The binder, a nanobody, covers a surface of a Lactobacillaceae acylphosphatase where a helix lies alongside β-strands.

Target sequence: MKPTLELIAFGTVQGVGFRWATKQIADQLGLNGSVTNLADGSVKILAQGDHHKLDQLVQQIKTAPTSAAEVTDVSLRFIKHDEFKGFSVN

Starting nanobody: DVQLQASGGGSVQAGGSLRLSCVASQNVFEGGIGGWYRQVPGSQRERVALIFMQSPFYAGSVEGRFTISRDNAKNSIYLQMNNLKPEDSAVYYCRAQTDEEYWGQGTQVTVSS

Co-folded model of the target and the binder:
């Protein structure tokens, strides 16, 4: 089990290229994890890696990674999760 | 044991300002998630602000009025609250989350019209 940052983004975040943009950012930063649409319309990101790289991901998500997206709120916490191999879109 | 002590609450008229402080007994904010929450009697605690590394986050009801900050040398986070409104009246709690979760005891904020 590894420390894993859970970020839940709320707003206009589904159907706007959000998950694919998140994967591209995570891959560029060398972060492992996943991004998943949730039933309530939010997006959940799980990310593992260097805390400075995690902060860069969080900053880009907060300001919306695509022009069609709008992030109105963000929830953050650390959880324990098995080690991810790469960054996947679910 | 990690202990968090929140302070800086008080009574102020609407439009006023207050600065809350939360001091931790150990360095739990630098690599963790710091936060401020508030609660009125009969309601659940609501998230007011979070800070992770250099990234702050705010509830919509306080955005533009409140500022969260962190001072790693003092093991502290702060909440600057400007243009206070009666609906901001609550007990304010600070929180730190690493592998574990730590809460302060709270500090009362009362805003009169």
């Amino acid at each position: 089990m590894k420390p894993t940052l859970e970020l839940i983004a709320f707003g206009t975040v589904q159907g706007v290229g959000f998950r694919w943009a998140t994967k591209q950012i995570a891959d560029q930063l060398g972060l492992n994890g996943s991004v998943t649409n949730l039933a309530d319309g939010s997006v959940k990101i799980l990310a593992q890696g260097d805390h400075h790289k995690l902060d860069q991901l969080v900053q880009q998500i907060k300001t919306a990674p695509t022009s069609a997206a709008e992030v109105t709120d963000v929830s953050l916490r650390f959880i324990k999760h098995d080690e991810f191999k790469g960054f996947s879109v679910n | 044991d990690v202990q968090l002590q929140a302070s800086g609450g008080g009574s102020v008229q609407a439009g006023g300002s207050l600065r809350l402080s939360c001091v931790a007994s150990q360095n739990v904010f630098e690599g963790g998630i710091g936060g401020w929450y508030r609660q009125v009697p009969g309601s659940q605690r609501e998230r007011v602000a979070l800070i992770f590394m250099q990234s702050p986050f705010y509830a919509g009801s306080v955005e533009g009025r409140f500022t969260i900050s962190r001072d790693n040398a003092k093991n502290s986070i702060y909440l600057q609250m400007n243009n206070l409104k009666p609906e901001d009246s609550a007990v304010y709690y600070c929180r730190a989350q690493t592998d574990e979760e730590y809460w302060g005891q709270g500090t009362q904020v009362t805003v009169s019209s």

Residues are numbered sequentially along each chain, not by an antibody scheme. The target's helical side runs from H51 to K62, and its strand side includes D73 to F78. The binder meets this surface mainly through CDR2, with additions from CDR1, CDR3 and the framework. All structures and binding outcomes here are computed, not measured.

## Variant 1: F52Q

The binder's F52, in CDR2, rests against target L54, D55, L76 and F78. Given F52Q, the model expects much weaker binding, and the starting design stays. No reliable bound arrangement emerges. A polar amide is probably a poor substitute for a ring bridging the nonpolar residues of helix and strand.

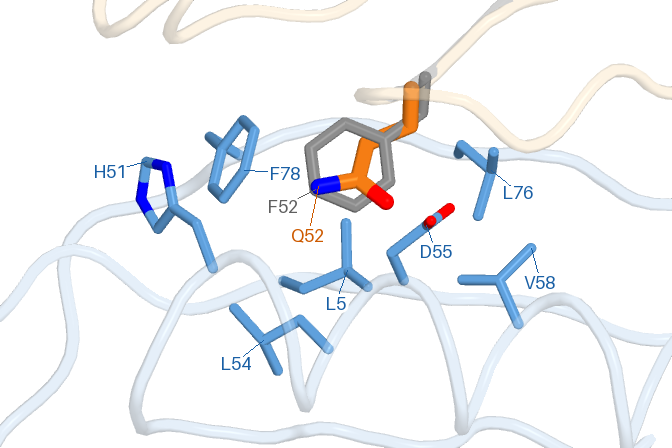
F52Q near target L54, D55, L76 and F78, with the old side chain gray, the new one orange and target residues blue. Each close-up shows one of several predicted models, with close polar atoms joined by dashes; the text counts only contacts that most of the models share.

## Variant 2: Q54S+T98G

The binder's Q54 (CDR2) makes a backbone hydrogen bond to target D55, while T98 (CDR3) grazes target F78. Against the best design so far, Q54S+T98G ranks higher for predicted binding, and both changes are kept. S54 retains the backbone bond and adds hydrogen bonds to target D55 and Q59; G98 remains peripheral. The short hydroxyl may suit this polar helix face, but the variant does not separate the two changes.

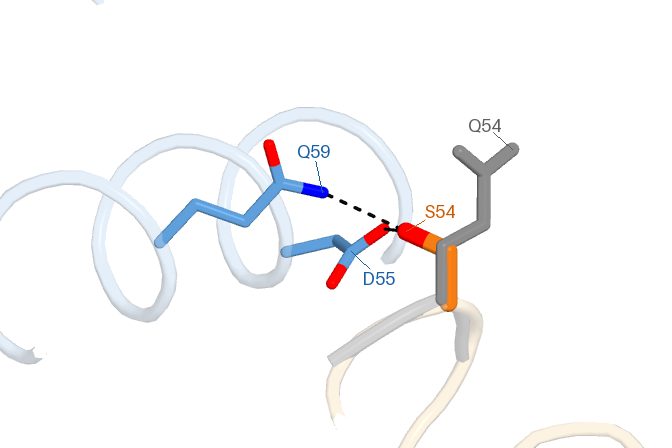
Q54S with target D55 and Q59.

## Variant 3: F57Y

The binder's F57, in CDR2, lies against target V58, K62, V74 and L76. Introducing F57Y lowers predicted affinity, so phenylalanine stays. Tyrosine keeps those contacts and hydrogen-bonds to target Q59, but binder S54 loses its side-chain bonds to D55 and Q59. Accommodating the extra hydroxyl may disturb the loop's fit.

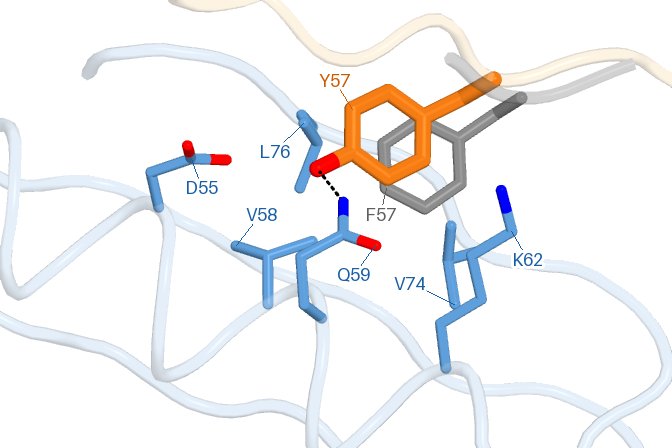
F57Y with target V58, Q59, K62, V74 and L76.

## Variant 4: I33L

In CDR1, the binder's I33 sits on target strand residues L76, R77 and F78. With I33L, binding is expected to diminish, and the change is dropped. Leucine reaches the same residues, so the contacts do not explain the loss. Isoleucine's branching near the backbone may fit the strand better.

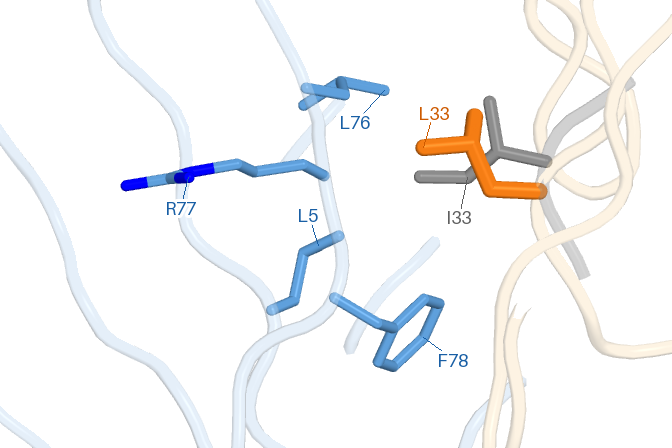
I33L with target L5, L76, R77 and F78.

## Variant 5: Y58V

The binder's Y58, in CDR2, only brushes target D73. The Y58V variant ranks about level for predicted binding and is not adopted. Valine makes no lasting contact, and the neighbouring F57 shifts from target V58, K62 and L76 toward D73. Why this shift costs so little is unclear.

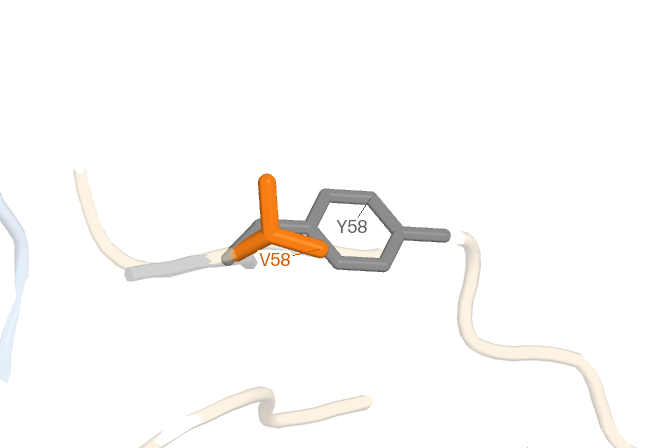
Y58V, with no target residue close enough to be drawn.

## Variant 6: D99G

The binder's D99, in CDR3, has marginal contact with target P3. Introducing D99G leaves predicted affinity essentially unchanged, and aspartate stays. Glycine has no persistent partner, while framework R47 gains a hydrogen bond to the backbone of target V74. The acid appears dispensable.

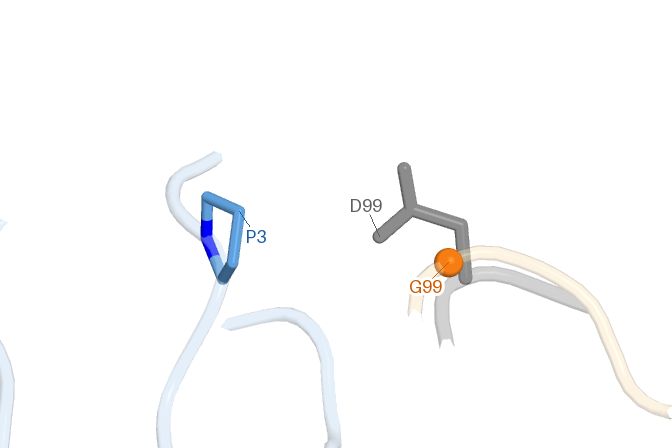
D99G with target P3.

## Variant 7: M53H

In CDR2, the binder's M53 lies along target H51, H52 and D55. Given M53H, the model expects far poorer binding, so methionine stays. Histidine contacts only D55, and binder S54 and S55 each lose a hydrogen bond to that residue. A rigid, polar ring probably cannot follow the helix as a flexible, nonpolar chain does.

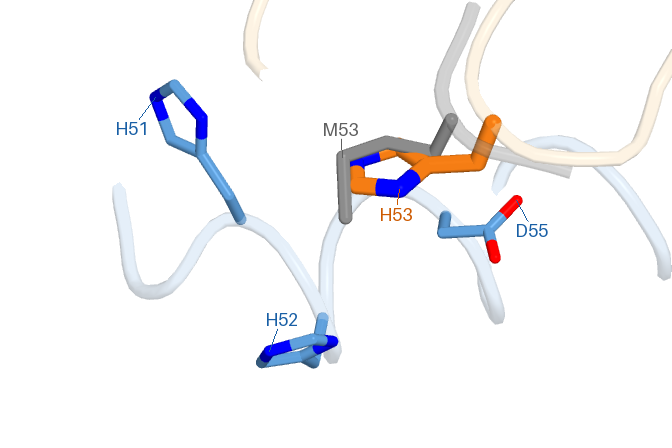
M53H with target H51, H52 and D55.

## Variant 8: Y58N

This change returns to the binder's Y58, at the fringe of target D73. Compared with the best design so far, Y58N ranks about equally for predicted binding and is not kept. Asparagine also just grazes D73. Together with the valine result, this suggests that the position contributes little.

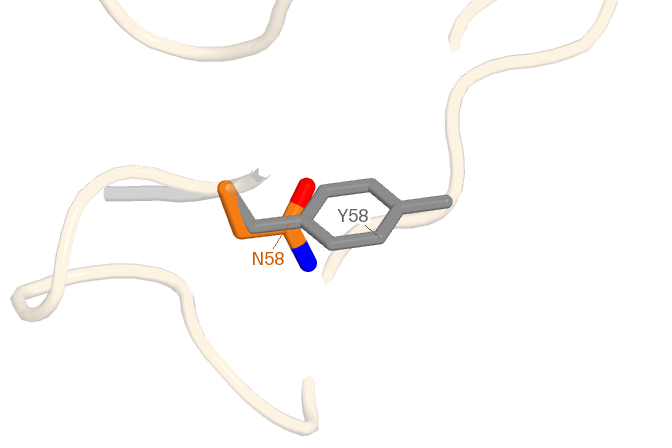
Y58N, with no target residue near enough to be shown.

## Variant 9: P56G

The binder's P56, in CDR2, hydrogen-bonds through its backbone to target K62. Introducing P56G raises predicted affinity, and the change is carried forward. The backbone bond persists. Binder F52 now reaches target L5 and Q97 contacts R77, although S55 loses its bond to target D55. Removing proline's constraint may let the loop settle more closely.

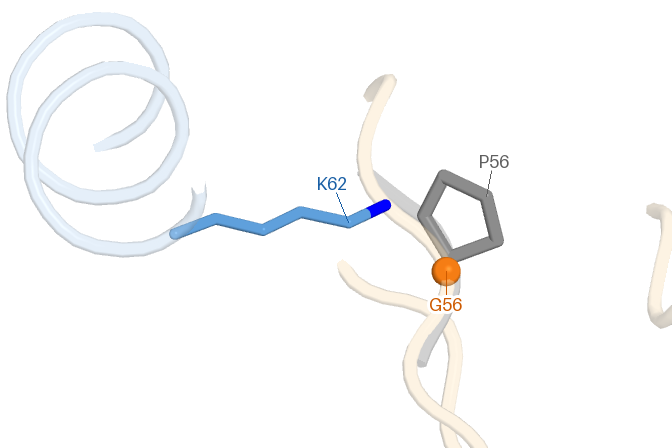
P56G with target K62.

## Variant 10: S55D

The binder's S55, in CDR2, now lightly touches target D55, V58 and Q59. With S55D, expected binding falls sharply, and serine stays. The new aspartate contacts Q59 but sits close to the target's own D55. Binder S54 loses its backbone bond there, and F52 loses target L5 and V58. Repulsion between the acids is the likely cause.

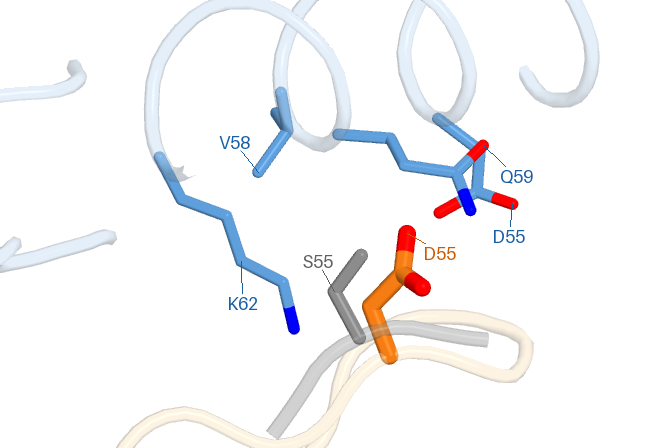
Binder S55D with target D55, V58, Q59 and K62.

## Variant 11: G98T

The binder's G98 skims target F78, and G98T restores the starting residue. The variant ranks about the same for predicted binding, so glycine stays. Threonine is equally peripheral, and a salt bridge between binder D99 and target K80 disappears at no evident cost. This points to Q54S as the useful change in variant 2, though the background now differs.

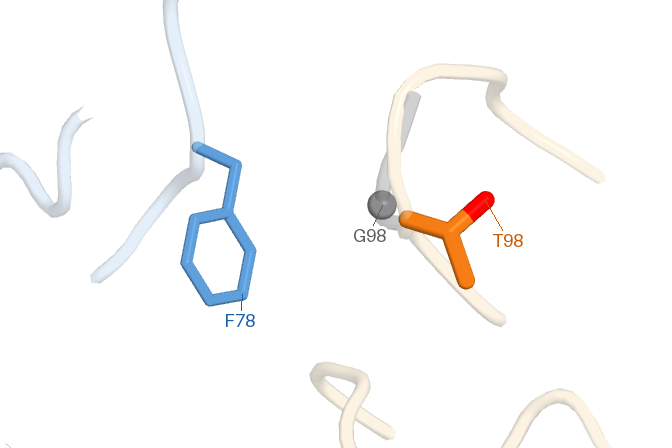
G98T with target F78.

## Variant 12: M53R

In the best design so far, the binder's M53 contacts target H51 and D55. Introducing M53R greatly reduces predicted affinity, and it is discarded. Arginine reaches both residues but forms no salt bridge with D55. Among other losses, binder S54 gives up its backbone bond and F52 its contact with target L5. As with histidine, a more polar side chain seems to unsettle the loop.

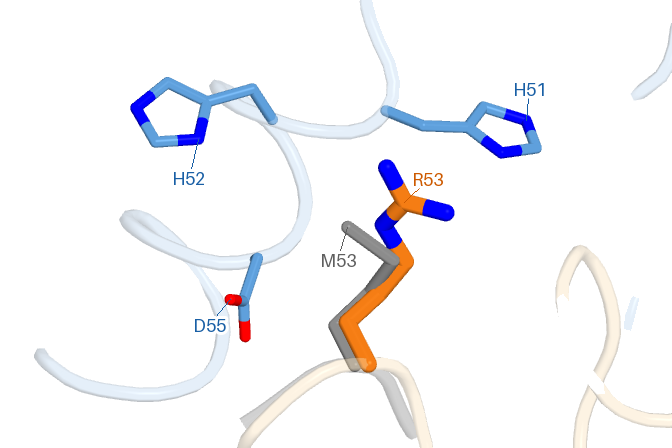
M53R with target H51, H52 and D55.

## Variant 13: S54Q+G56T

The binder's S54 hydrogen-bonds to target D55 and Q59, and the backbone of G56 to K62. Given S54Q+G56T, the model expects largely unaltered binding, and neither change is kept. Both backbone bonds survive. The side-chain bonds of position 54 vanish, while binder S55 regains one to target D55, perhaps in compensation. Serine at 54 and glycine at 56 thus do not appear essential as a pair.

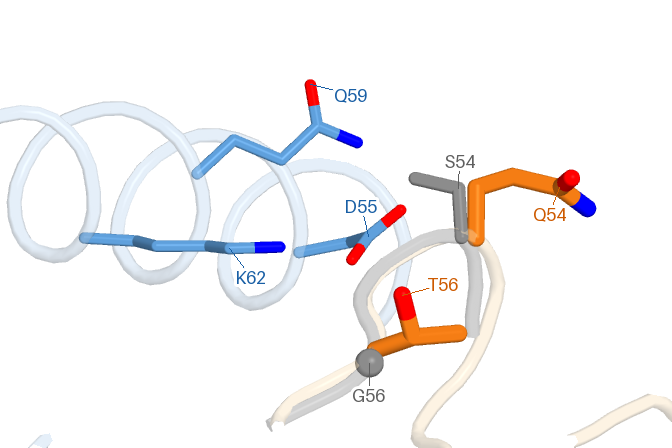
S54Q+G56T with target D55, Q59 and K62.

## Variant 14: G31Y

The binder's G31, in CDR1, makes only glancing contact with target H51 and F78. Benchmarked against the best design so far, G31Y ranks higher for predicted binding and is carried forward. Tyrosine lies against H51, while binder S54 trades its hydrogen bond to Q59 for simple contact. The ring probably covers surface that glycine leaves exposed.

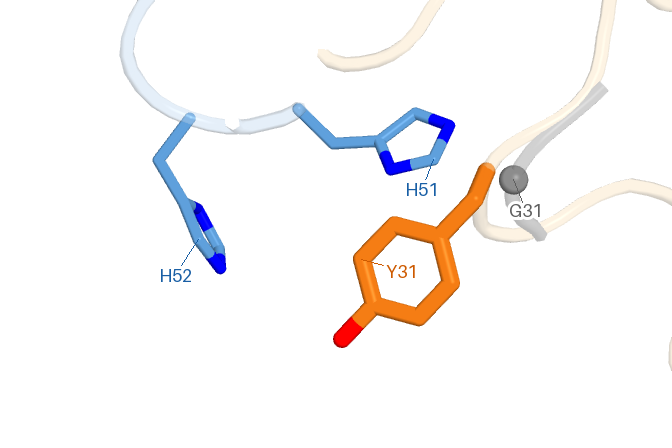
G31Y with target H51 and H52.

## Variant 15: I33E

The binder's I33 still spans target L76, R77 and F78. Introducing I33E cuts predicted affinity heavily, so isoleucine stays. Glutamate keeps only L76, forming no salt bridge with R77, and binder F57 loses its own contact with L76. Alongside the leucine result, this suggests that both nonpolar character and shape matter here.

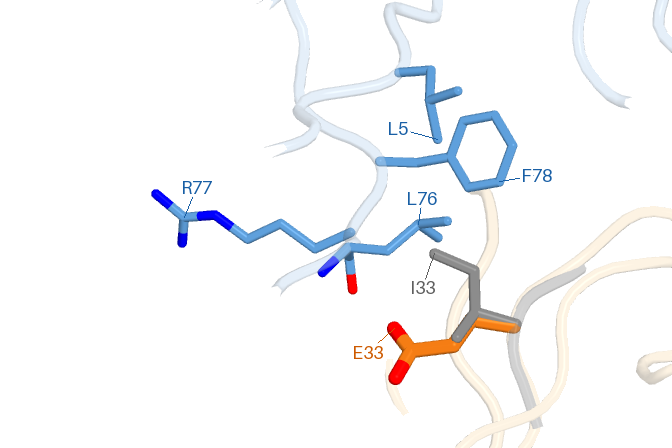
I33E with target L5, L76, R77 and F78.

## Variant 16: S55M+F57Q

The binder's S55 lightly touches the target helix, while F57 bridges V58, K62, V74 and L76. Given S55M+F57Q, the model expects much weaker binding, and both changes are dropped. M55 takes over target V58, K62 and L76, while Q57 contacts V74 and hydrogen-bonds to its backbone and to D73. These interactions may not replace the ring, but neither change can be blamed alone.

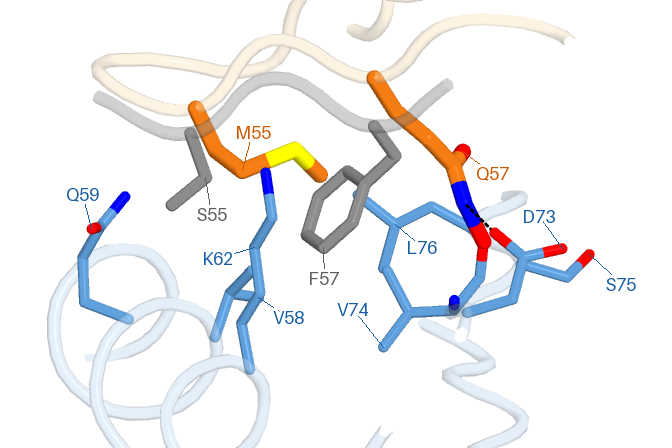
S55M+F57Q with target V58, K62, D73, V74 and L76.

## What the predictions favor

The best design overall is variant 14, carrying G31Y+Q54S+P56G+T98G. Its predicted binding ranks far above that of the starting design, and its interface is modelled with confidence.

Final nanobody: DVQLQASGGGSVQAGGSLRLSCVASQNVFEYGIGGWYRQVPGSQRERVALIFMSSGFYAGSVEGRFTISRDNAKNSIYLQMNNLKPEDSAVYYCRAQGDEEYWGQGTQVTVSS

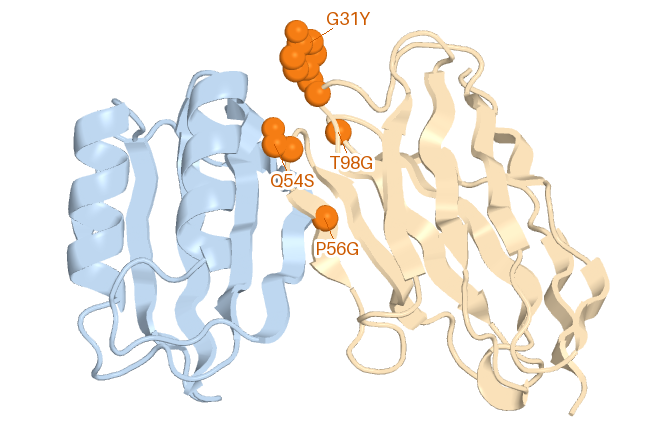
The final complex, with the target pale blue, the binder pale orange and side chains that differ from the start as orange spheres.

The predictions favor a nonpolar core across the target's helix and strands. Binder F52 covers target L5, L54, V58, L76 and F78, and F57 covers V58, K62, V74 and L76. Isoleucine is preferred at binder position 33 for the strand, while methionine at 53 and tyrosine at 31 cover the area around target H51.

Around this core, the predictions favor a proline-free CDR2 whose backbone bonds to target D55 and K62, with small residues such as serine at 54 and 55 and glycine at 56, although glutamine at 54 with threonine at 56 does about as well. Binder R47 pairs with target D73 and Q97 bonds to the backbone of F78, but neither is varied. Binder positions 58, 98 and 99 tolerate the changes tried.

The predictions disfavor polar or charged replacements at binder positions 33, 52 and 53, an acid beside target D55, and even the conservative I33L and F57Y.